Interviewer: The target is a DUF1488 family protein from Bradyrhizobium, with this sequence: MSASSKLPLSPDPSGEFEQAAPEAILFAMFDGDDRIACRVDWSALRDRAIADGTDPNDLAGTFKRHRATIEQIASEQFDAGTEMPTVWSGTPAAPWGERSSSP

The starting minibinder is: SKEKEKQLKEYQNMLKAAQERYKELKEEIKKNKEPPSKSKYRMTKKGYLIFVKKVVKQRIEWLKRKIKELKQ

A model of the two together, with the target as the first chain:
């Protein structure tokens, strides 16, 4: 882990995001003054909506409900060296999903 | 059917909104005098707006295709 990447990315205070094609959400995070483009794909949002029991087609609503977790995952990808963080259903989901705490 | 007409109207509204967003991005880019991004992954506001404009254009084209499919 490099010393230059130890700080987590900051959220965009505007709360803005863009719907993209194929279906996905694009949003910015910040490393100081630098804007870092981040993306979460339909597959991750749909899977989360199904797990929540909410509408899997409402990508914007699911994103808004889980934005903080998505941003944490994106920040971890950035710290690991991913230049443009991209969250999809294959992304390691420790802060995202519930791991059973039952031994 | 009534479900098809509802879906078509929704896509048409989304297309109109995306086209308006595209115009806003064009204007924001023109007004922004910041230097270009120092790298393609660490962007100034102008660089990010240019990137977002490409994304919105792709969404516009996707919506046009969905609308065409529903009209067939």
């Amino acid at each position: 882990m490099s010393a230059s990447s130890k700080l987590p990315l900051s959220p965009d205070p505007s709360g803005e995001f863009e719907q993209a094609a194929p279906e996905a959400i694009l949003f910015a995070m910040f490393d100081g003054d630098d804007r870092i483009a981040c993306r979460v794909d339909w597959s991750a949002l749909r899977d989360r909506a199904i797990a929540d029991g909410t509408d899997p087609n409402d990508l914007a609503g699911t994103f808004k409900r889980h934005r903080a977790t998505i941003e944490q995952i994106a920040s971890e990808q950035f710290d690991a060296g991913t230049e443009m963080p991209t969250v999809w259903s294959g992304t390691p989901a420790a802060p995202w999903g519930e791991r059973s705490s039952s031994p | 059917s009534k479900e098809k007409e509802k879906q078509l109207k929704e896509y048409q509204n989304m297309l109109k909104a995306a086209q308006e967003r595209y115009k806003e991005l064009k204007e924001e880019i023109k007004k922004n005098k910041e230097p270009p991004s120092k790298s393609k992954y660490r962007m100034t506001k102008k660089g990010y707006l240019i990137f977002v404009k490409k994304v919105v254009k792709q969404r516009i084209e996707w919506l046009k295709r969905k609308i065409k499919e529903l009209k067939q």

All structures and outcomes here come from computed predictions, not from measurements.

The first variant is F51→N + R59→L. In the binder's second helix, F51 rests against target L26, A37 and M84, and R59 against target Q19. Is predicted binding lost?

Designer: Yes, it declines sharply, and the binder has no reliable placement, so the starting design stays. A small, polar asparagine probably covers that hydrophobic patch poorly, though its effect can't be separated from that of R59→L.

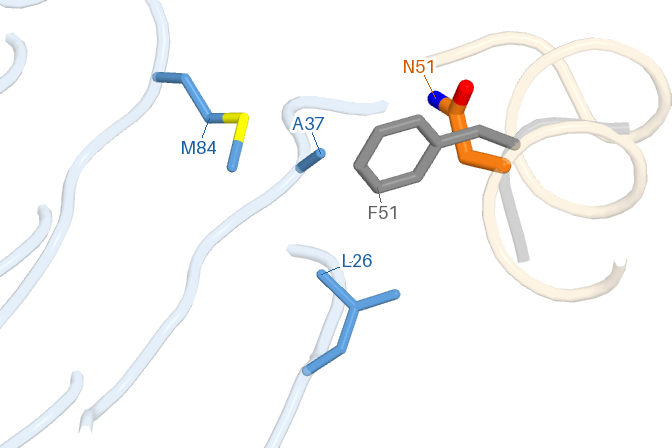
F51→N overlaid on the earlier pose, with the old side chain gray, the new one orange, and target L26, A37 and M84 blue. These views use one predicted model apiece and draw its polar contacts as dashes; the text follows the consensus of the predictions, so the two can differ.

Interviewer: In the binder's loop, R42 forms salt bridges with target D31 and D34, while T44 only grazes target R35. How does R42→E + T44→R alter recognition?

Designer: Predicted recognition worsens greatly, leaving no trustworthy pose. Repulsion is a plausible cause: the original arrangement would put a glutamate beside the target's aspartates and an arginine near its R35.

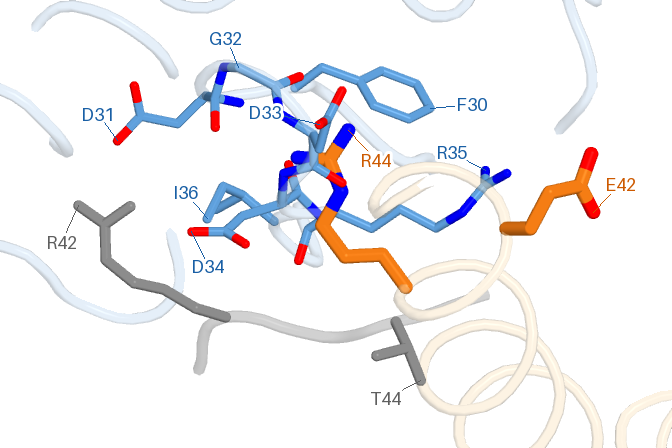
R42→E + T44→R on the earlier pose, near target D31, D34 and R35.

Interviewer: Binder M43 makes a backbone-to-backbone hydrogen bond with target R35, and F51 covers the hydrophobic patch. Might M43→V + F51→P be expected to bind more poorly?

Designer: Yes, much poorer binding is expected, and the docking is uncertain. Proline removes the aromatic ring and tends to disrupt helices, while a branched valine could change the loop's backbone shape.

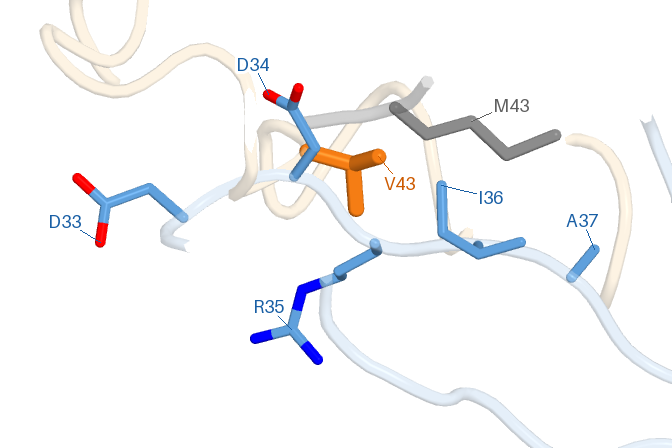
M43→V on the earlier pose, beside target D34, R35 and I36.

Interviewer: Binder Y41 hydrogen-bonds to target E83, and its neighbour R42 pairs with the aspartates. After Y41→F + R42→L, does binding go down?

Designer: Yes, it goes far down in the prediction, with no dependable complex. Phenylalanine lacks the hydroxyl and leucine the charge, so the loop presumably loses its polar anchors.

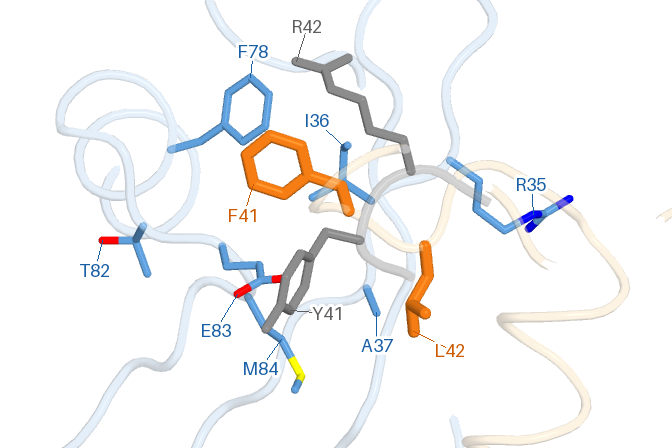
Y41→F + R42→L with target I36, F78, E83 and M84.

Interviewer: Binder K45 lies against the like-charged target R35. Binder Y48 touches target A28, R35 and A37 and hydrogen-bonds to the A28 backbone. Is binding lost with K45→H + Y48→R?

Designer: Yes, computed binding falls steeply, and no clear pose emerges. Histidine might ease the repulsion at 45, but arginine at 48 would replace a ring with a positive charge near the same target arginine.

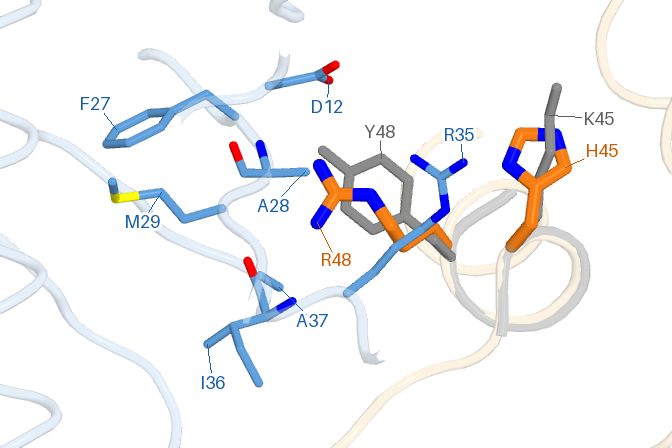
K45→H + Y48→R on the earlier pose, near target A28, R35 and A37.

Interviewer: R42→G + F51→L changes the binder's partners for the aspartates and the hydrophobic patch. What happens to recognition?

Designer: It is predicted to worsen badly, and the contacts can't be read with confidence. Glycine offers no salt bridge and may loosen the loop. Leucine is still hydrophobic, but this pair doesn't show whether it could serve alone.

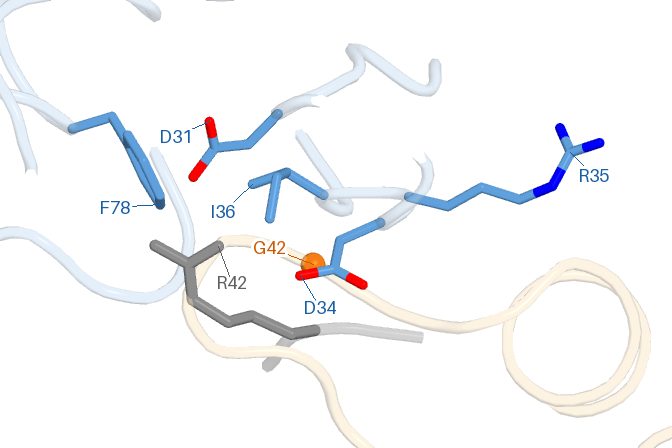
R42→G on the earlier pose, with target D31, D34 and I36.

Interviewer: R21, in the binder's first helix, forms a salt bridge with target E18. Might R21→H + R42→M + Y48→M, which also changes the aspartates' partner and the ring over target A28, bind more poorly?

Designer: Yes, far weaker binding is expected, without a settled placement. Histidine is mostly neutral and methionine uncharged, so the salt bridges probably go along with the aromatic packing.

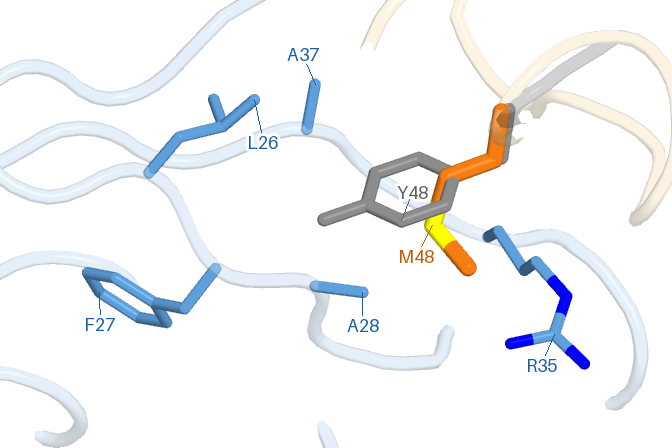
Y48→M on the earlier pose, beside target A28, R35 and A37.

Interviewer: Binder M43 holds the backbone of target R35, and R59 leans on target Q19. Does binding go down after M43→Q + R59→L?

Designer: Yes, predicted binding drops a long way, and the pose is unreliable. The contacts don't readily explain it, since glutamine can make the same backbone bond.

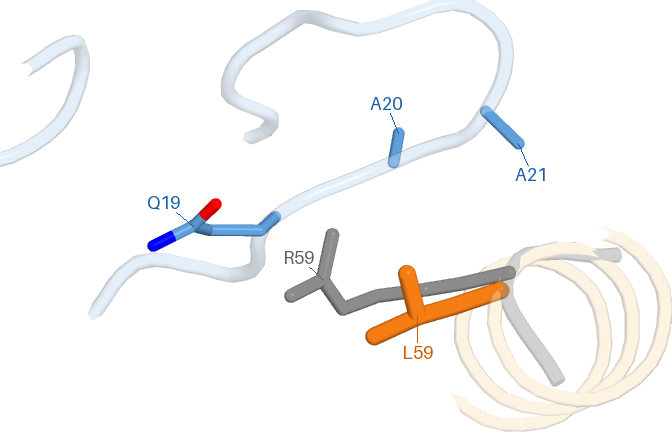
R59→L on the earlier pose, with target Q19, A20 and A21.

Interviewer: Binder Y48 bonds to the backbone of target A28, V52 touches target E18, and R59 touches target Q19. Is binding lost with Y48→W + V52→L + R59→N?

Designer: No, predicted binding improves, and this becomes the best design so far. W48 gives up the hydrogen bond but adds target F27 to its packing. L52 still touches E18, and N59 hydrogen-bonds to the backbone of target Q19 and A21. Binder R21 and V56 gain packing against E18, and W62 against target P22, while F51 loses target A37. The broader ring and the short amide plausibly fit this surface better, but no single mutation can take the credit.

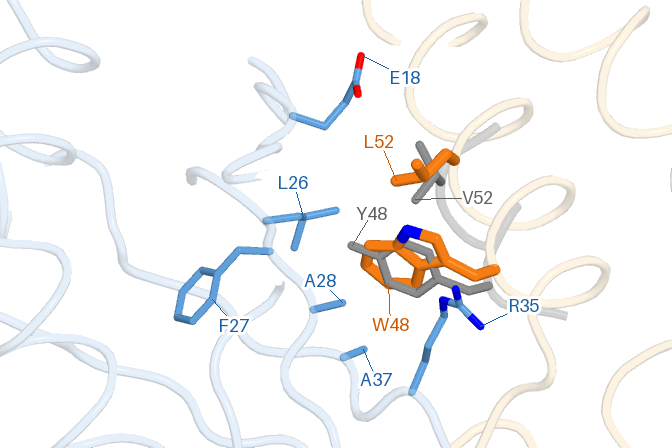
Y48→W + V52→L with target E18, F27, A28, R35 and A37.

Interviewer: With those three mutations carried forward, binder K45 touches target R35 and L52 touches target E18. How does K45→Y + L52→R alter recognition?

Designer: Modelled recognition becomes much worse. Y45 stays against R35, and R52 makes salt bridges with target E16 and E18. However, W48 loses target A37 and N59 loses its backbone bonds, suggesting that the new pairing comes at the expense of the surrounding fit.

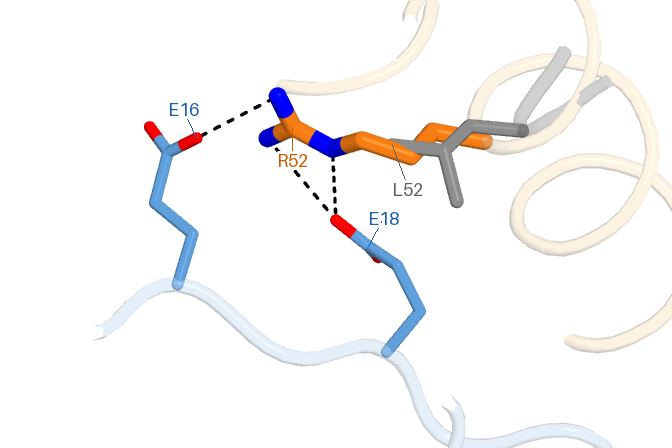
L52→R beside target E16 and E18.

Interviewer: K45→Y + L52→K + N59→I changes those same contacts, plus the asparagine bonded to the target backbone. Might it bind more poorly?

Designer: Yes, it is expected to bind far more poorly. Y45 keeps target R35, binder M43 gains packing there, and K52 pairs with target E16. But I59 merely touches target A20, R21 loses its packing against target E18, and W62 loses target A21. Isoleucine's side chain cannot hydrogen-bond, which likely contributes.

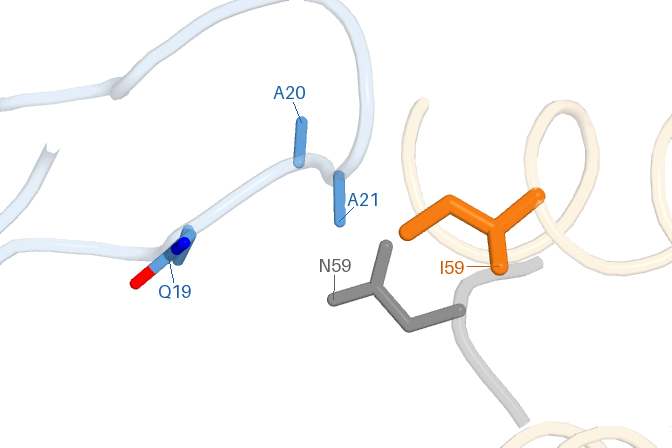
N59→I with target Q19, A20 and A21.

Interviewer: Binder R21 pairs with target E18, R42 pairs with the aspartates and touches target I36, and F51 sits on target L26. After R21→K + R42→K + F51→I, does binding go down?

Designer: Yes, computed binding plunges, with no credible pose. The charges and hydrophobic character are preserved, so shape may matter: lysine lacks arginine's flat, forked tip, and isoleucine lacks the ring.

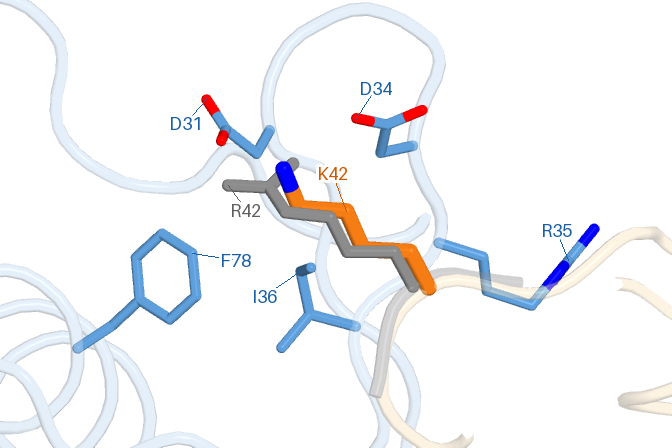
R42→K near target D31, D34 and I36.

Interviewer: Binder W62 lies against target A21 and P22, while L63 makes no consistent contact. Is binding lost with W62→Y + L63→Y?

Designer: No, a gain is predicted, and both mutations join the best design so far. Y62 keeps A21 and P22, and Y63 also reaches A21. Neighbouring rings may cover this small, nonpolar stretch of target loop more fully.

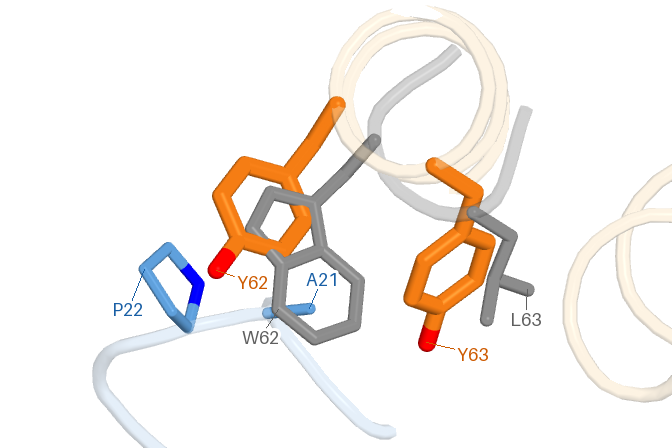
W62→Y + L63→Y with target A21 and P22.

Interviewer: In that design, R42 still meets the target's aspartates, F51 its L26, and N59 its backbone. How does R42→T + F51→A + N59→D change recognition?

Designer: It deteriorates severely in the prediction, and the placement is unclear. Threonine and alanine are probably too short to reach the old partners, and aspartate lacks asparagine's hydrogen-bond donor.

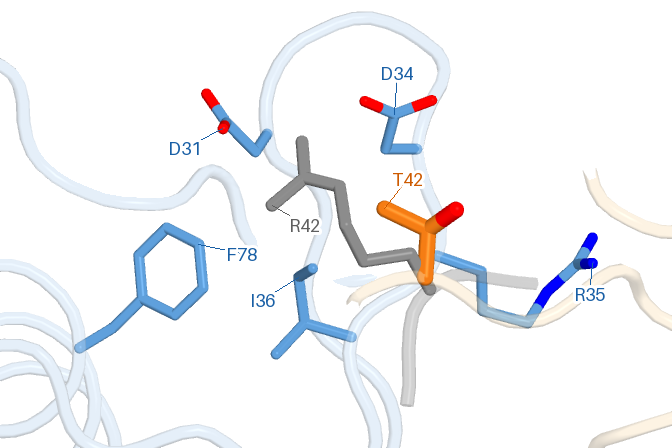
R42→T beside target D31, D34 and I36.

Interviewer: Binder Y41 now touches target E83 and M84, F51 touches target L26, and Y63 target A21. Might Y41→F + F51→Y + Y63→L bind more poorly?

Designer: Yes, poorer binding is expected. Y51 keeps L26, but F41 retains only E83, and L63 again has no lasting contact. Thinner packing at both ends of the interface could account for the decline.

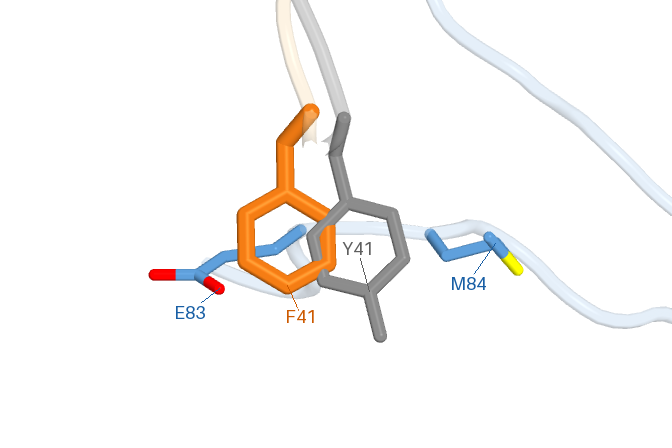
Y41→F with target E83 and M84.

Interviewer: Binder T44 just brushes target R35, and K45 rests against it. Does binding go down after T44→D + K45→Y?

Designer: Yes, it is predicted to go down. D44 hardly reaches R35 and forms no salt bridge, while Y45 touches it as the lysine does. These contacts leave the loss unexplained.

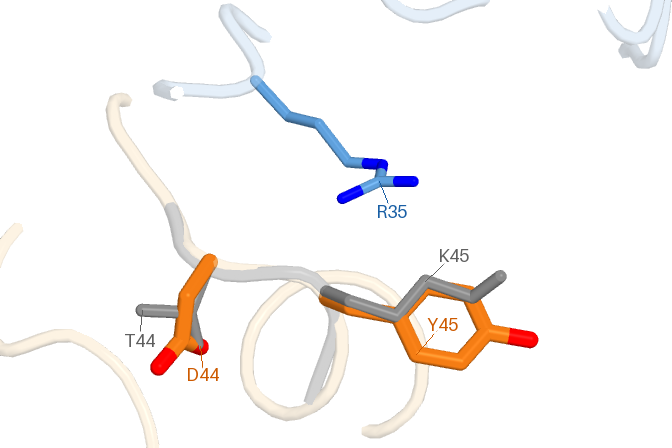
T44→D + K45→Y beside target R35.

Interviewer: Binder R21 and V56 both contact target E18, and M43 bonds to the backbone of target R35. Is binding lost with R21→V + M43→V + V56→F?

Designer: Yes, modelled binding declines heavily, with no convincing complex. Valine at 21 cannot make the salt bridge, and phenylalanine may crowd E18. A change in loop shape could contribute too.

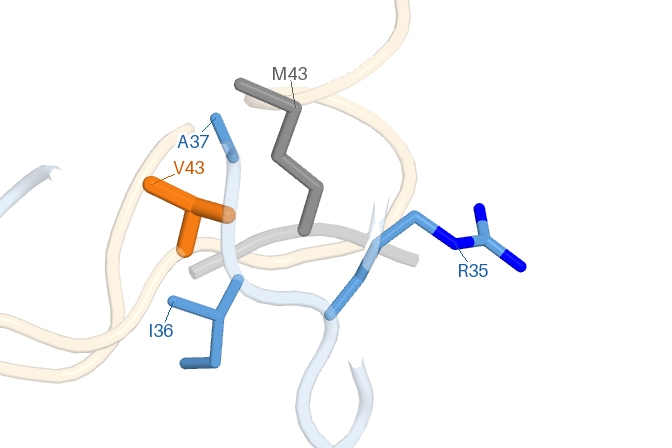
M43→V with target R35, I36 and A37.

Interviewer: Binder M43 and T44 lie by target R35, and W48 spans target F27, A28, R35 and A37. How does M43→Q + T44→Q + W48→I alter recognition?

Designer: Predicted recognition is far worse, and the pose is in doubt. Isoleucine probably can't cover the surface that tryptophan does, although the loop mutations may share the blame.

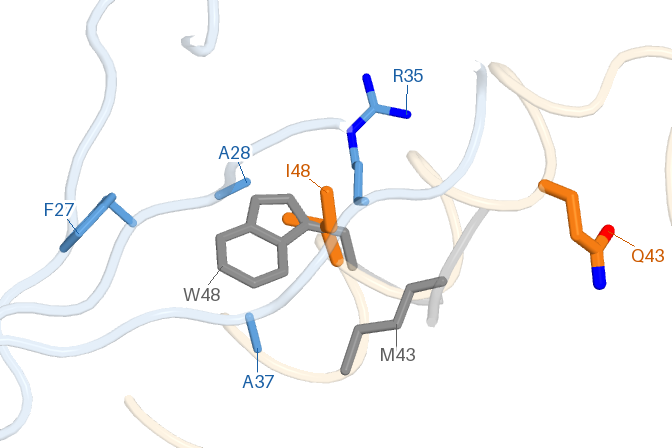
M43→Q + W48→I on the earlier pose, near target F27, A28, R35 and A37.

Interviewer: Which design is best overall?

Designer: The one carrying Y48→W + V52→L + R59→N + W62→Y + L63→Y. It is predicted to bind far better than the start, with a confidently modelled interface. Its sequence is: SKEKEKQLKEYQNMLKAAQERYKELKEEIKKNKEPPSKSKYRMTKKGWLIFLKKVVKQNIEYYKRKIKELKQ

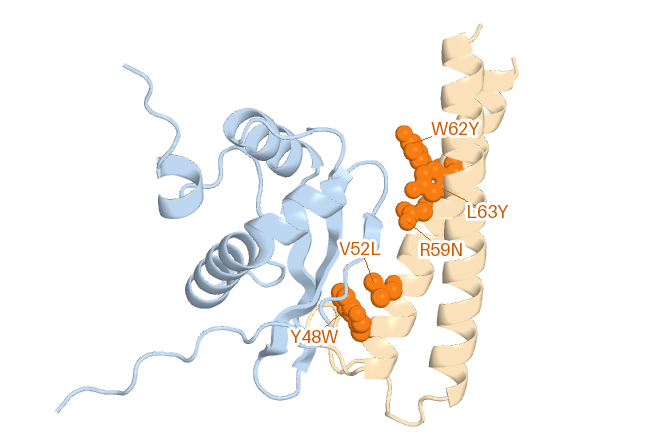
The final complex, with the target pale blue, the binder pale orange, and side chains that differ from the start as orange spheres.

Interviewer: What does this target want from a binder?

Designer: The predictions favor a helix that lays aromatic and aliphatic side chains across the target's strands. Binder W48 covers target F27, A28, R35 and A37. F51 and V55 meet target L26, while L52 and V56 meet target E18. Further along, they favor an amide at 59 to bond with the target backbone, and tyrosines at 62 and 63 against the target's A21–P22 loop.

Around that helix, they favor arginine at binder 21 for target E18 and at 42 for target D31 and D34. The binder's loop also keeps Y41 against target E83 and M84, and M43 bonded to the backbone of target R35.

They disfavor replacing those arginines or M43, removing the rings at 48 and 51, and putting tyrosine at 45 or a positive charge at 52, even when that charge makes a salt bridge. Every variant combines mutations, so each of these preferences is an inference. Together they favor extending the packing and backbone hydrogen bonds while keeping the existing salt bridges.